Q: The target is a DUF6171 family protein from Bacillaceae: MTCRTCQQKKSFTVEEAAALVADQLALEPVLAEEETVSARLAICSACPSLTADHTCAHCGCFVVFRASLPDKRCPYPDGDRWQRL

The starting nanobody, numbered sequentially like the target, is: QVQLVESGGGLVQAGGSLRLSCAASGRTDSINLMGWFRQAPGKEREFVAAIGWKGGTTYYADSVKGRFTISRDNAKNTVYLQMNSLKPEDTAVYYCAALDLKRTLETVPADFYWGQGTQVTVSS

Backbone model:
Amino acid sequence: MTCRTCQQKKSFTVEEAAALVADQLALEPVLAEEETVSARLAICSACPSLTADHTCAHCGCFVVFRASLPDKRCPYPDGDRWQRL
Amino acid sequence: QVQLVESGGGLVQAGGSLRLSCAASGRTDSINLMGWFRQAPGKEREFVAAIGWKGGTTYYADSVKGRFTISRDNAKNTVYLQMNSLKPEDTAVYYCAALDLKRTLETVPADFYWGQGTQVTVSS
Repeated sequence: MTCRTCQQKKSFTVEEAAALVADQLALEPVLAEEETVSARLAICSACPSLTADHTCAHCGCFVVFRASLPDKRCPYPDGDRWQRL
Repeated sequence: QVQLVESGGGLVQAGGSLRLSCAASGRTDSINLMGWFRQAPGKEREFVAAIGWKGGTTYYADSVKGRFTISRDNAKNTVYLQMNSLKPEDTAVYYCAALDLKRTLETVPADFYWGQGTQVTVSS
């Protein structure tokens, strides 16, 4: 898994982004619980580092993808914004 | 699809209380989480509180923990935010939000449903 391939395009249509996220999630053996993912996304939706392309400015990943990975943390420089979840 | 209607905002003196309501209508059976955000002029939108729709787990920003309580009435598809011990820094437009995770995964992320907002003003 890497977010490097997500950063190679300048922008994505809705369809391209959805397909990319689906392809990457299909490679993951374990996903976070839906309630956990939902709470993480609520935090990201208010984050100043959320880009117009729905990626995090700090890791370059679509936030819905990273939020779905149970072992990942929020990469915010001042501290993990998900840590209370 | 899903409509969110906030109510309960207003002007209150510091130390006072307000209760916000957010009623959801439309296709509400697919909602995973509802919550509250706020935005003061010139500041970024800030997470306040959320509640899981099936599990009922509550989440709070540190700045409101102990003073605000989120709750829900599933029969009415409504969430409430009880705000106690209000401070002038709580002044903001408060927005209700709902997340349908399946829709978010299918249509590219960040398609939260948002209410129109309700003003809360706390005078000193």

A: Every structure and outcome here is a computed prediction, with no experimental measurement behind it.

Q: Does threonine in place of Asp111, in the binder's CDR3, leave predicted affinity intact?

A: No, predicted affinity drops sharply, so the starting design remains the baseline. Asp111 has no stable target contact, yet the variant cannot be placed reliably. The contacts do not explain this.

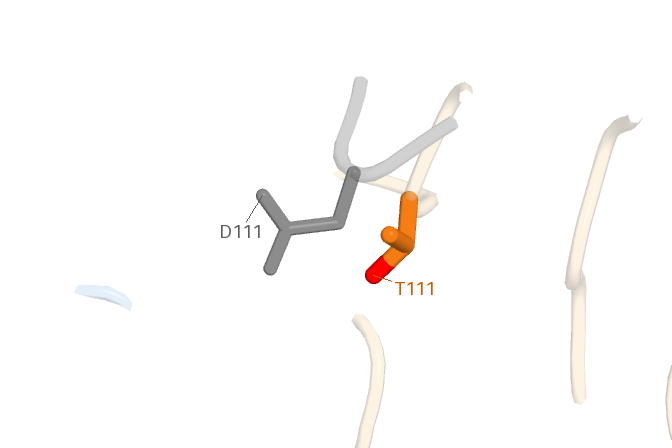
Threonine in place of Asp111, with the old side chain gray and the new orange; target residues, blue in close-ups, are too distant to appear. In every panel, a dashed line is a polar contact in that particular model; the text counts only contacts that most of the models share.

Q: Does tyrosine in place of Leu99, in CDR3, do anything to binding?

A: Yes, it greatly weakens predicted binding. Leu99 rests against target Ser38 and Leu41, whereas tyrosine yields no convincing complex. Its larger ring may not fit against that helix.

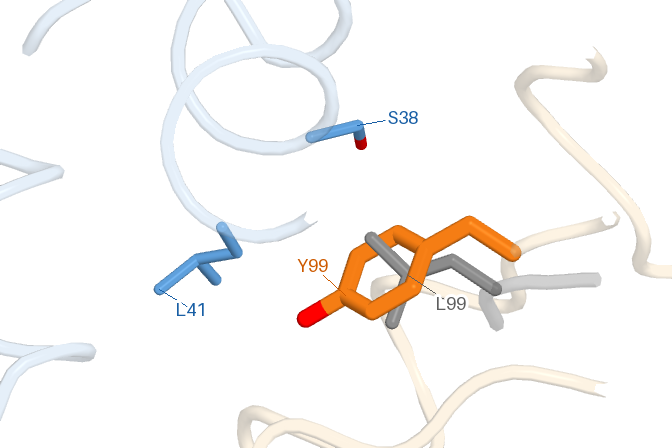
Tyrosine in place of Leu99, with target Ser38 and Leu41.

Q: Compared with the baseline, does phenylalanine in place of Leu33, in CDR1, improve binding?

A: No, predicted binding declines steeply. Leu33 lies against target Ser38 and Ala39, and with phenylalanine the binder's position becomes uncertain. These small residues let the helix come close, perhaps too close for a ring.

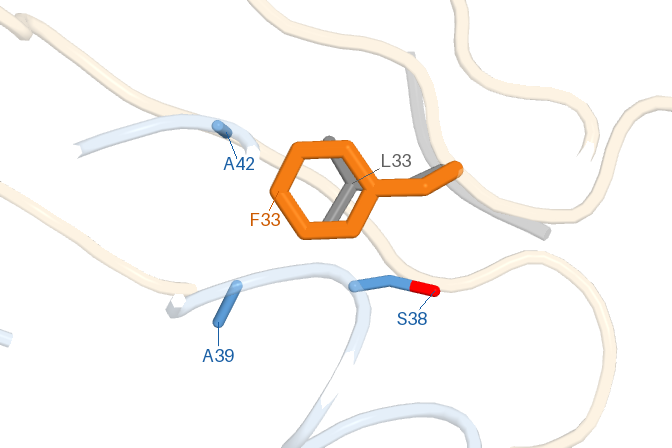
Phenylalanine in place of Leu33, with target Ser38, Ala39 and Ala42.

Q: Would lysine in place of Gly55, in CDR2, make binding weaker or stronger?

A: Probably neither; the predictions are roughly equal, and the baseline stays. Lysine keeps the backbone hydrogen bond to target Glu35, leans against that residue and adds a salt bridge to target Glu33. Surrounding water may leave that bridge worth little.

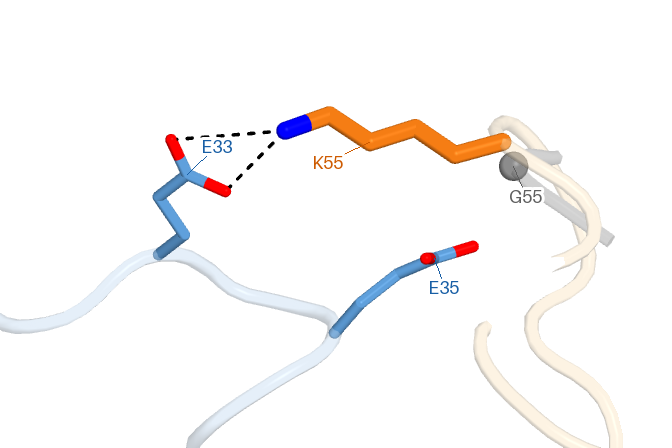
Lysine in place of Gly55, with target Glu33 and Glu35.

Q: Say whether that same lysine hurts or helps when joined in CDR3 by serine in place of Thr107 and leucine in place of Ala110.

A: The combination helps predicted binding and becomes the baseline. Lys55 repeats its contacts, and Ser107, like threonine, only grazes target Val14. Where Ala110 had no lasting partner, Leu110 reaches target Leu41, Cys44, Ser45 and Val63. Binder Val108 and Pro109 also gain target Val64 and Val14, respectively. Covering this largely hydrophobic patch plausibly helps, though the round does not isolate the leucine.

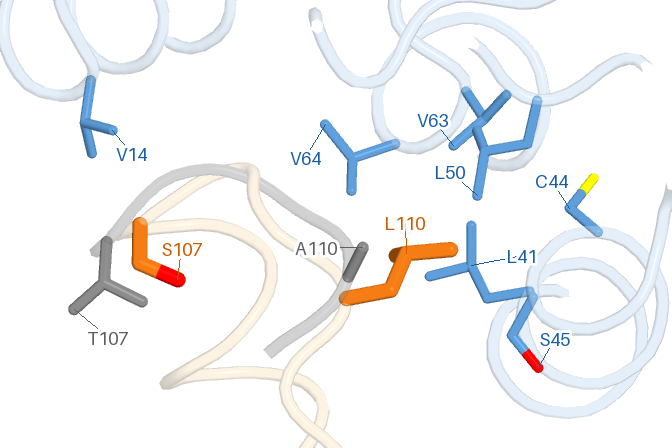
Leucine in place of Ala110 and serine in place of Thr107, with target residues including Val14, Leu41 and Val63.

Q: Does affinity survive glutamine in place of Leu33?

A: No, modelled affinity falls far below the baseline, with no dependable binding arrangement. A polar amide seems a poor replacement for leucine's hydrocarbon against target Ser38 and Ala39.

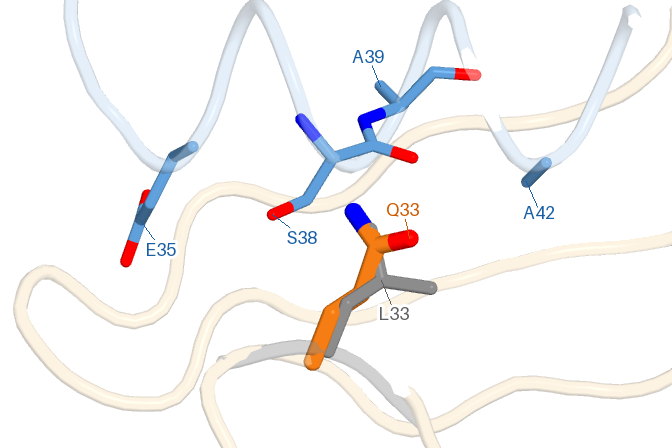
Glutamine in place of Leu33, with target Glu35, Ser38, Ala39 and Ala42.

Q: Does tyrosine in place of Phe112, in CDR3, affect binding at all?

A: Yes, it weakens predicted binding severely. The ring keeps target Ala42 and Ser45, adds contact with target Leu41 and hydrogen bonds to its backbone. However, binder Phe47 and Leu105 lose target Ala42 and Val64, respectively, and binder Lys65 nears the similarly charged target Arg84. Accommodating the hydroxyl may shift the whole binder, at a cost that new contacts do not repay.

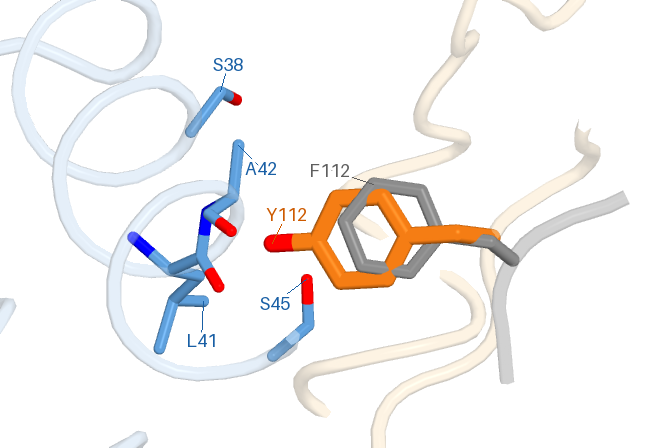
Tyrosine in place of Phe112, with target Ser38, Leu41, Ala42 and Ser45.

Q: Does aspartate in place of Leu33 improve on the baseline?

A: No, expected binding declines sharply, and no trustworthy complex emerges. Burying a charge where leucine meets target Ser38 and Ala39 is probably costly.

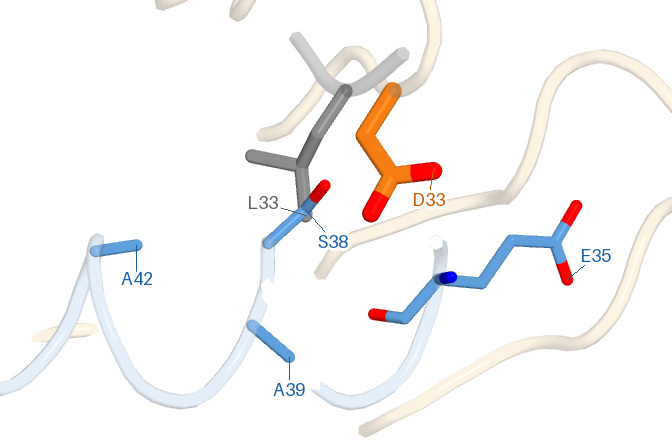
Aspartate in place of Leu33, with target Glu35, Ser38, Ala39 and Ala42.

Q: Would valine in place of Leu33 bind more weakly or more strongly?

A: Much more weakly, the prediction suggests, with no settled placement. Valine is hydrophobic but shorter, so it may not match leucine's fit against target Ser38 and Ala39.

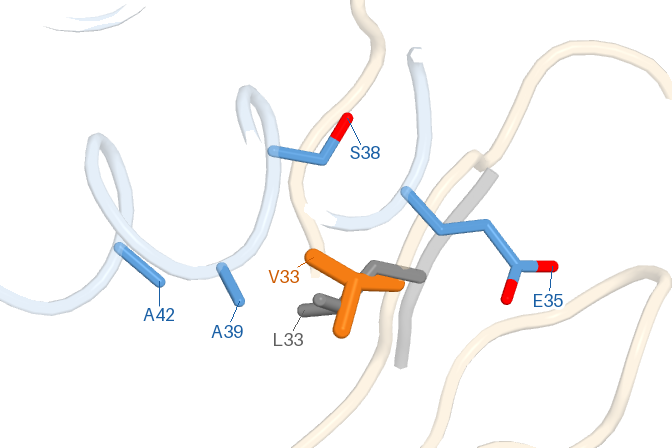
Valine in place of Leu33, with target Glu35, Ser38, Ala39 and Ala42.

Q: Does glycine in place of Leu33 hurt or help?

A: It hurts predicted binding badly. A complex is still modelled, but glycine loses target Ser38 and Ala39, while binder Phe47 and Val108 lose target Ala42 and His54, respectively. Removing the side chain probably leaves a gap.

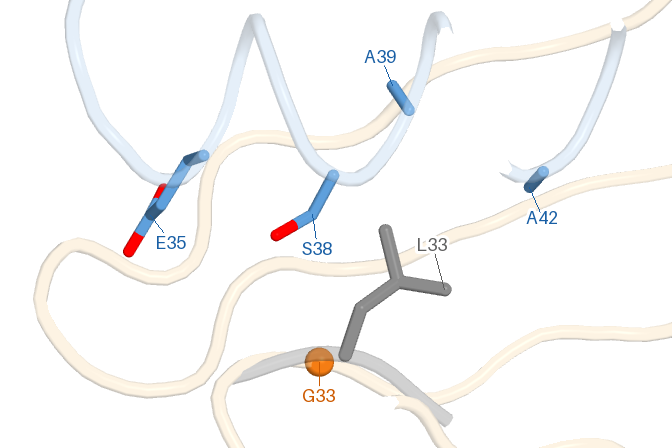
Glycine in place of Leu33, with target Glu35, Ser38, Ala39 and Ala42.

Q: Is affinity intact with isoleucine in place of Lys55 and phenylalanine in place of Tyr59, in CDR2, plus tyrosine in place of Leu105, in CDR3?

A: No, computed affinity plunges, and the binder has no reliable position. In the baseline, Lys55 engages target Glu33 and Glu35, Tyr59 meets target Ala39 and Leu85, and Leu105 meets target Val64. Lost charge, a lost hydroxyl or added bulk could each contribute.

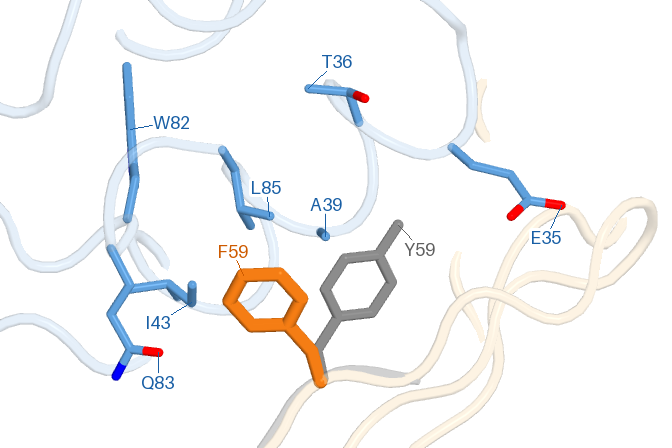
Phenylalanine in place of Tyr59, overlaid on the earlier design's pose, with target residues including Ala39 and Leu85.

Q: Does aspartate in place of Pro109, in CDR3, do anything to binding?

A: Yes, it strengthens predicted binding and is carried forward. Proline contacts target Val14 and His54, while aspartate merely brushes target Ala18. In the binder's framework, Glu44 gains a salt bridge to target Arg81 and Arg45 meets target Ala46, although binder Phe47 and Leu101 lose contacts. Removing proline's rigid ring may let the loop and binder settle differently.

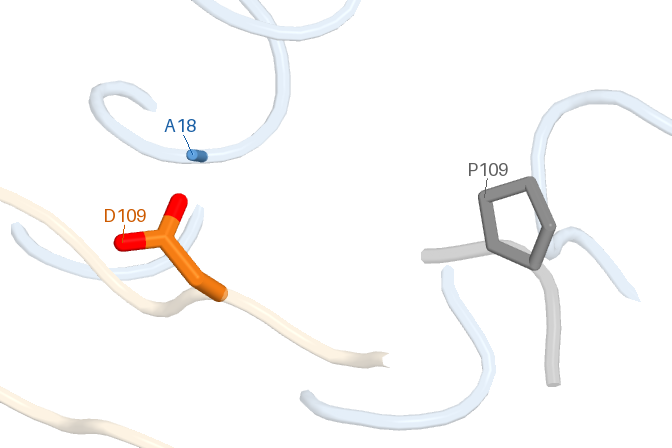
Aspartate in place of Pro109, with target Ala18 and the old binder overlaid on the new pose.

Q: Against this baseline, does methionine in place of Gly52, in CDR2, improve binding?

A: Yes, predicted binding improves greatly, making this the baseline. Glycine hardly reaches target Glu35, whereas methionine lies along both Glu35 and Ser38. Its flexible chain probably fills empty space beside the helix, outweighing the backbone hydrogen bonds to Glu35 that binder Trp53 and Lys54 lose. Binder Glu44 also gains a salt bridge to target Arg84.

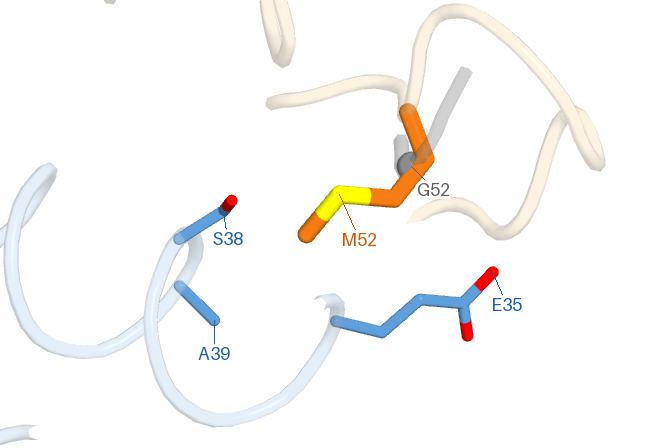
Methionine in place of Gly52, with target Glu35, Ser38 and Ala39.

Q: With Met52 present, would valine in place of Leu33 be weaker or stronger?

A: Most likely far weaker, according to the prediction. Leucine now spans target Ser38 and Ala42, but valine reaches only Ser38, and several framework contacts disappear. Length again appears to matter.

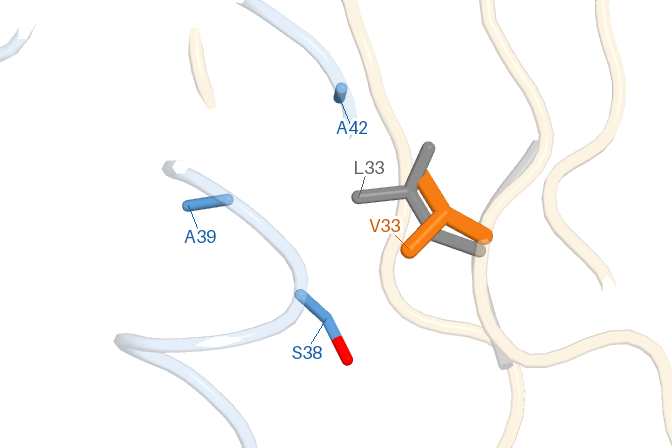
Valine in place of Leu33, with target Ser38, Ala39 and Ala42.

Q: Say whether aspartate in place of Asn32, in CDR1, together with glutamate in place of Leu110 hurts or helps.

A: The pair hurts modelled binding heavily, leaving no credible complex. Asn32 only skims target Ser38, while Leu110 sits against target Leu41 and His54. A charge on that largely nonpolar patch is a plausible cause, but the two substitutions cannot be separated.

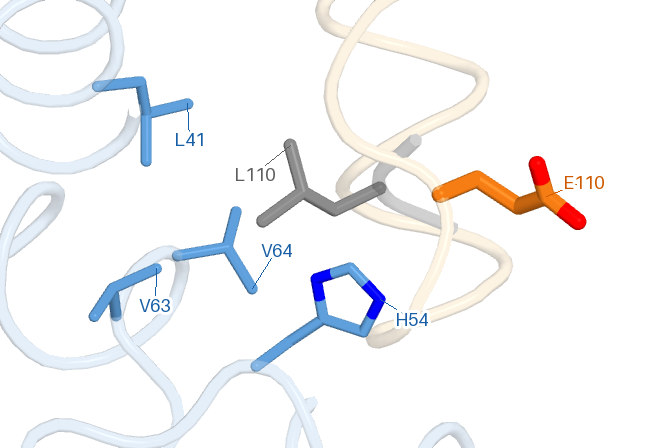
Glutamate in place of Leu110, with target Leu41, His54, Val63 and Val64.

Q: Do arginine in place of Lys102 and phenylalanine in place of Leu110, both in CDR3, leave affinity unchanged?

A: No, predicted affinity actually increases, and both enter the baseline. Neither residue at 102 holds a target contact. Phe110 keeps target Leu41 and His54 and adds Val63 and Val64, while binder Leu101 gains target Val37 and Leu41. The ring probably covers the patch more fully, though arginine may contribute.

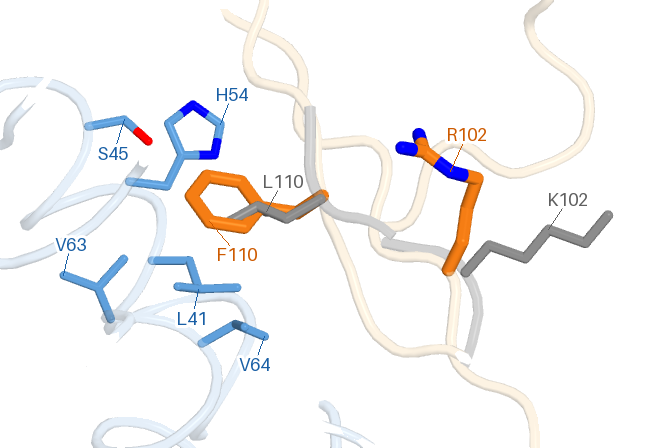
Phenylalanine in place of Leu110 and arginine in place of Lys102, with target residues including Leu41, His54, Val63 and Val64.

Q: Does leucine in place of Arg103, in CDR3, change binding at all?

A: Not really; it is predicted to be neutral and is not kept. Arginine only grazes target Ala32, Glu34 and Val37, and leucine just Glu34, suggesting a peripheral position.

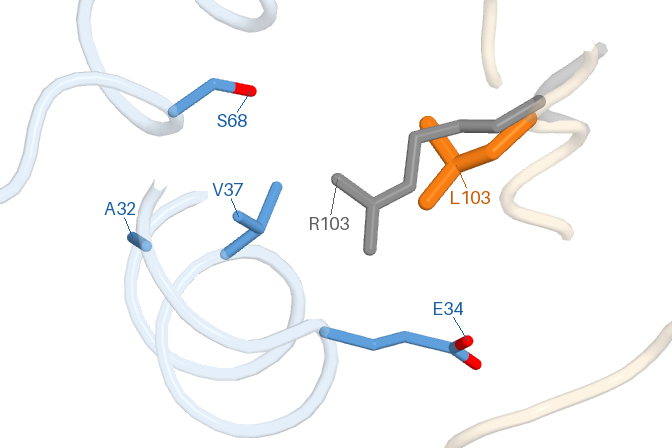
Leucine in place of Arg103, with target Ala32, Glu34, Val37 and Ser68.

Q: Is binding improved by alanine in place of Leu99 together with histidine in place of Phe112?

A: No, predicted binding declines drastically, and the docking becomes uncertain. Leu99 covers target Ser38 and Leu41, and Phe112 covers target Ala42 and Ser45. Shrinking one and making the other more polar probably loosens the grip on that helix, in unknown shares.

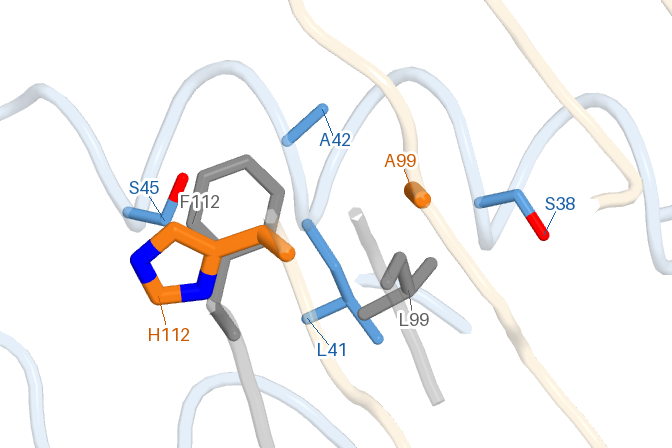
Histidine in place of Phe112 and alanine in place of Leu99, with target Ser38, Leu41, Ala42 and Ser45.

Q: Would tyrosine in place of Phe110 bind more weakly or more strongly than the baseline?

A: More weakly, by the prediction, so phenylalanine stays. Tyrosine retains target Leu41, Val63 and Val64 and hydrogen bonds to target His54, but binder Met52 and Leu101 lose target Glu34 and Leu41, respectively. The new bond may not repay stripping water from the hydroxyl.

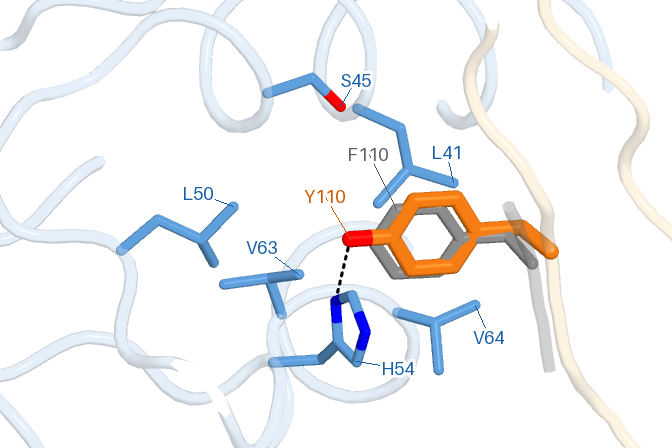
Tyrosine in place of Phe110, with target residues including Leu41, His54, Val63 and Val64.

Q: Which design comes out best overall?

A: The one carrying Met52, Lys55, Arg102, Ser107, Asp109 and Phe110. Its interface is confidently modelled, and it is predicted to bind far better than the start: QVQLVESGGGLVQAGGSLRLSCAASGRTDSINLMGWFRQAPGKEREFVAAIMWKKGTTYYADSVKGRFTISRDNAKNTVYLQMNSLKPEDTAVYYCAALDLRRTLESVDFDFYWGQGTQVTVSS

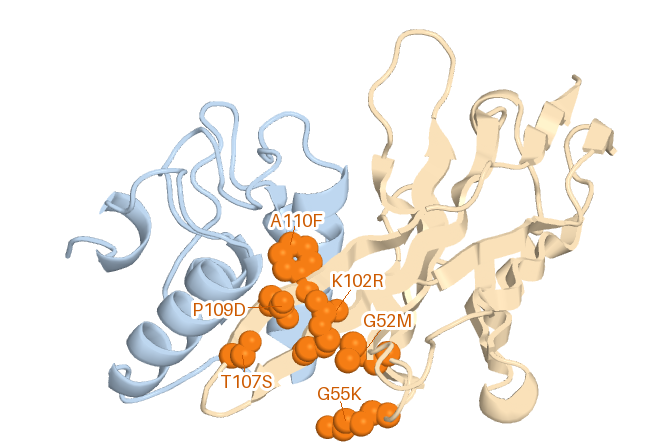
The final complex, with the target pale blue, the binder pale orange and side chains that differ from the start as orange spheres.

Q: What does this target want from a binder?

A: The predictions favor closely fitted nonpolar side chains along the target helix from Glu34 to Ala46: leucines at binder positions 33 and 99, methionine at 52 and phenylalanine at 112, supported by Leu101 and framework Phe37 and Phe47. At binder position 110, they favor phenylalanine over the target's Leu41, His54, Val63 and Val64 patch, with aspartate rather than proline just before it. Around this core, binder Lys55 and Thr57 meet target Glu35 and binder Glu44 pairs with target Arg81, though the lysine alone brings no clear gain.

They disfavor shorter, aromatic or polar replacements for Leu33, tyrosine at 99, 110 or 112, and threonine in place of Asp111, even though that aspartate makes no steady contact. Negative charge at 110 is also suspect. Overall, they reward filling open space beside the target more than adding a hydrogen bond to a ring that already fits.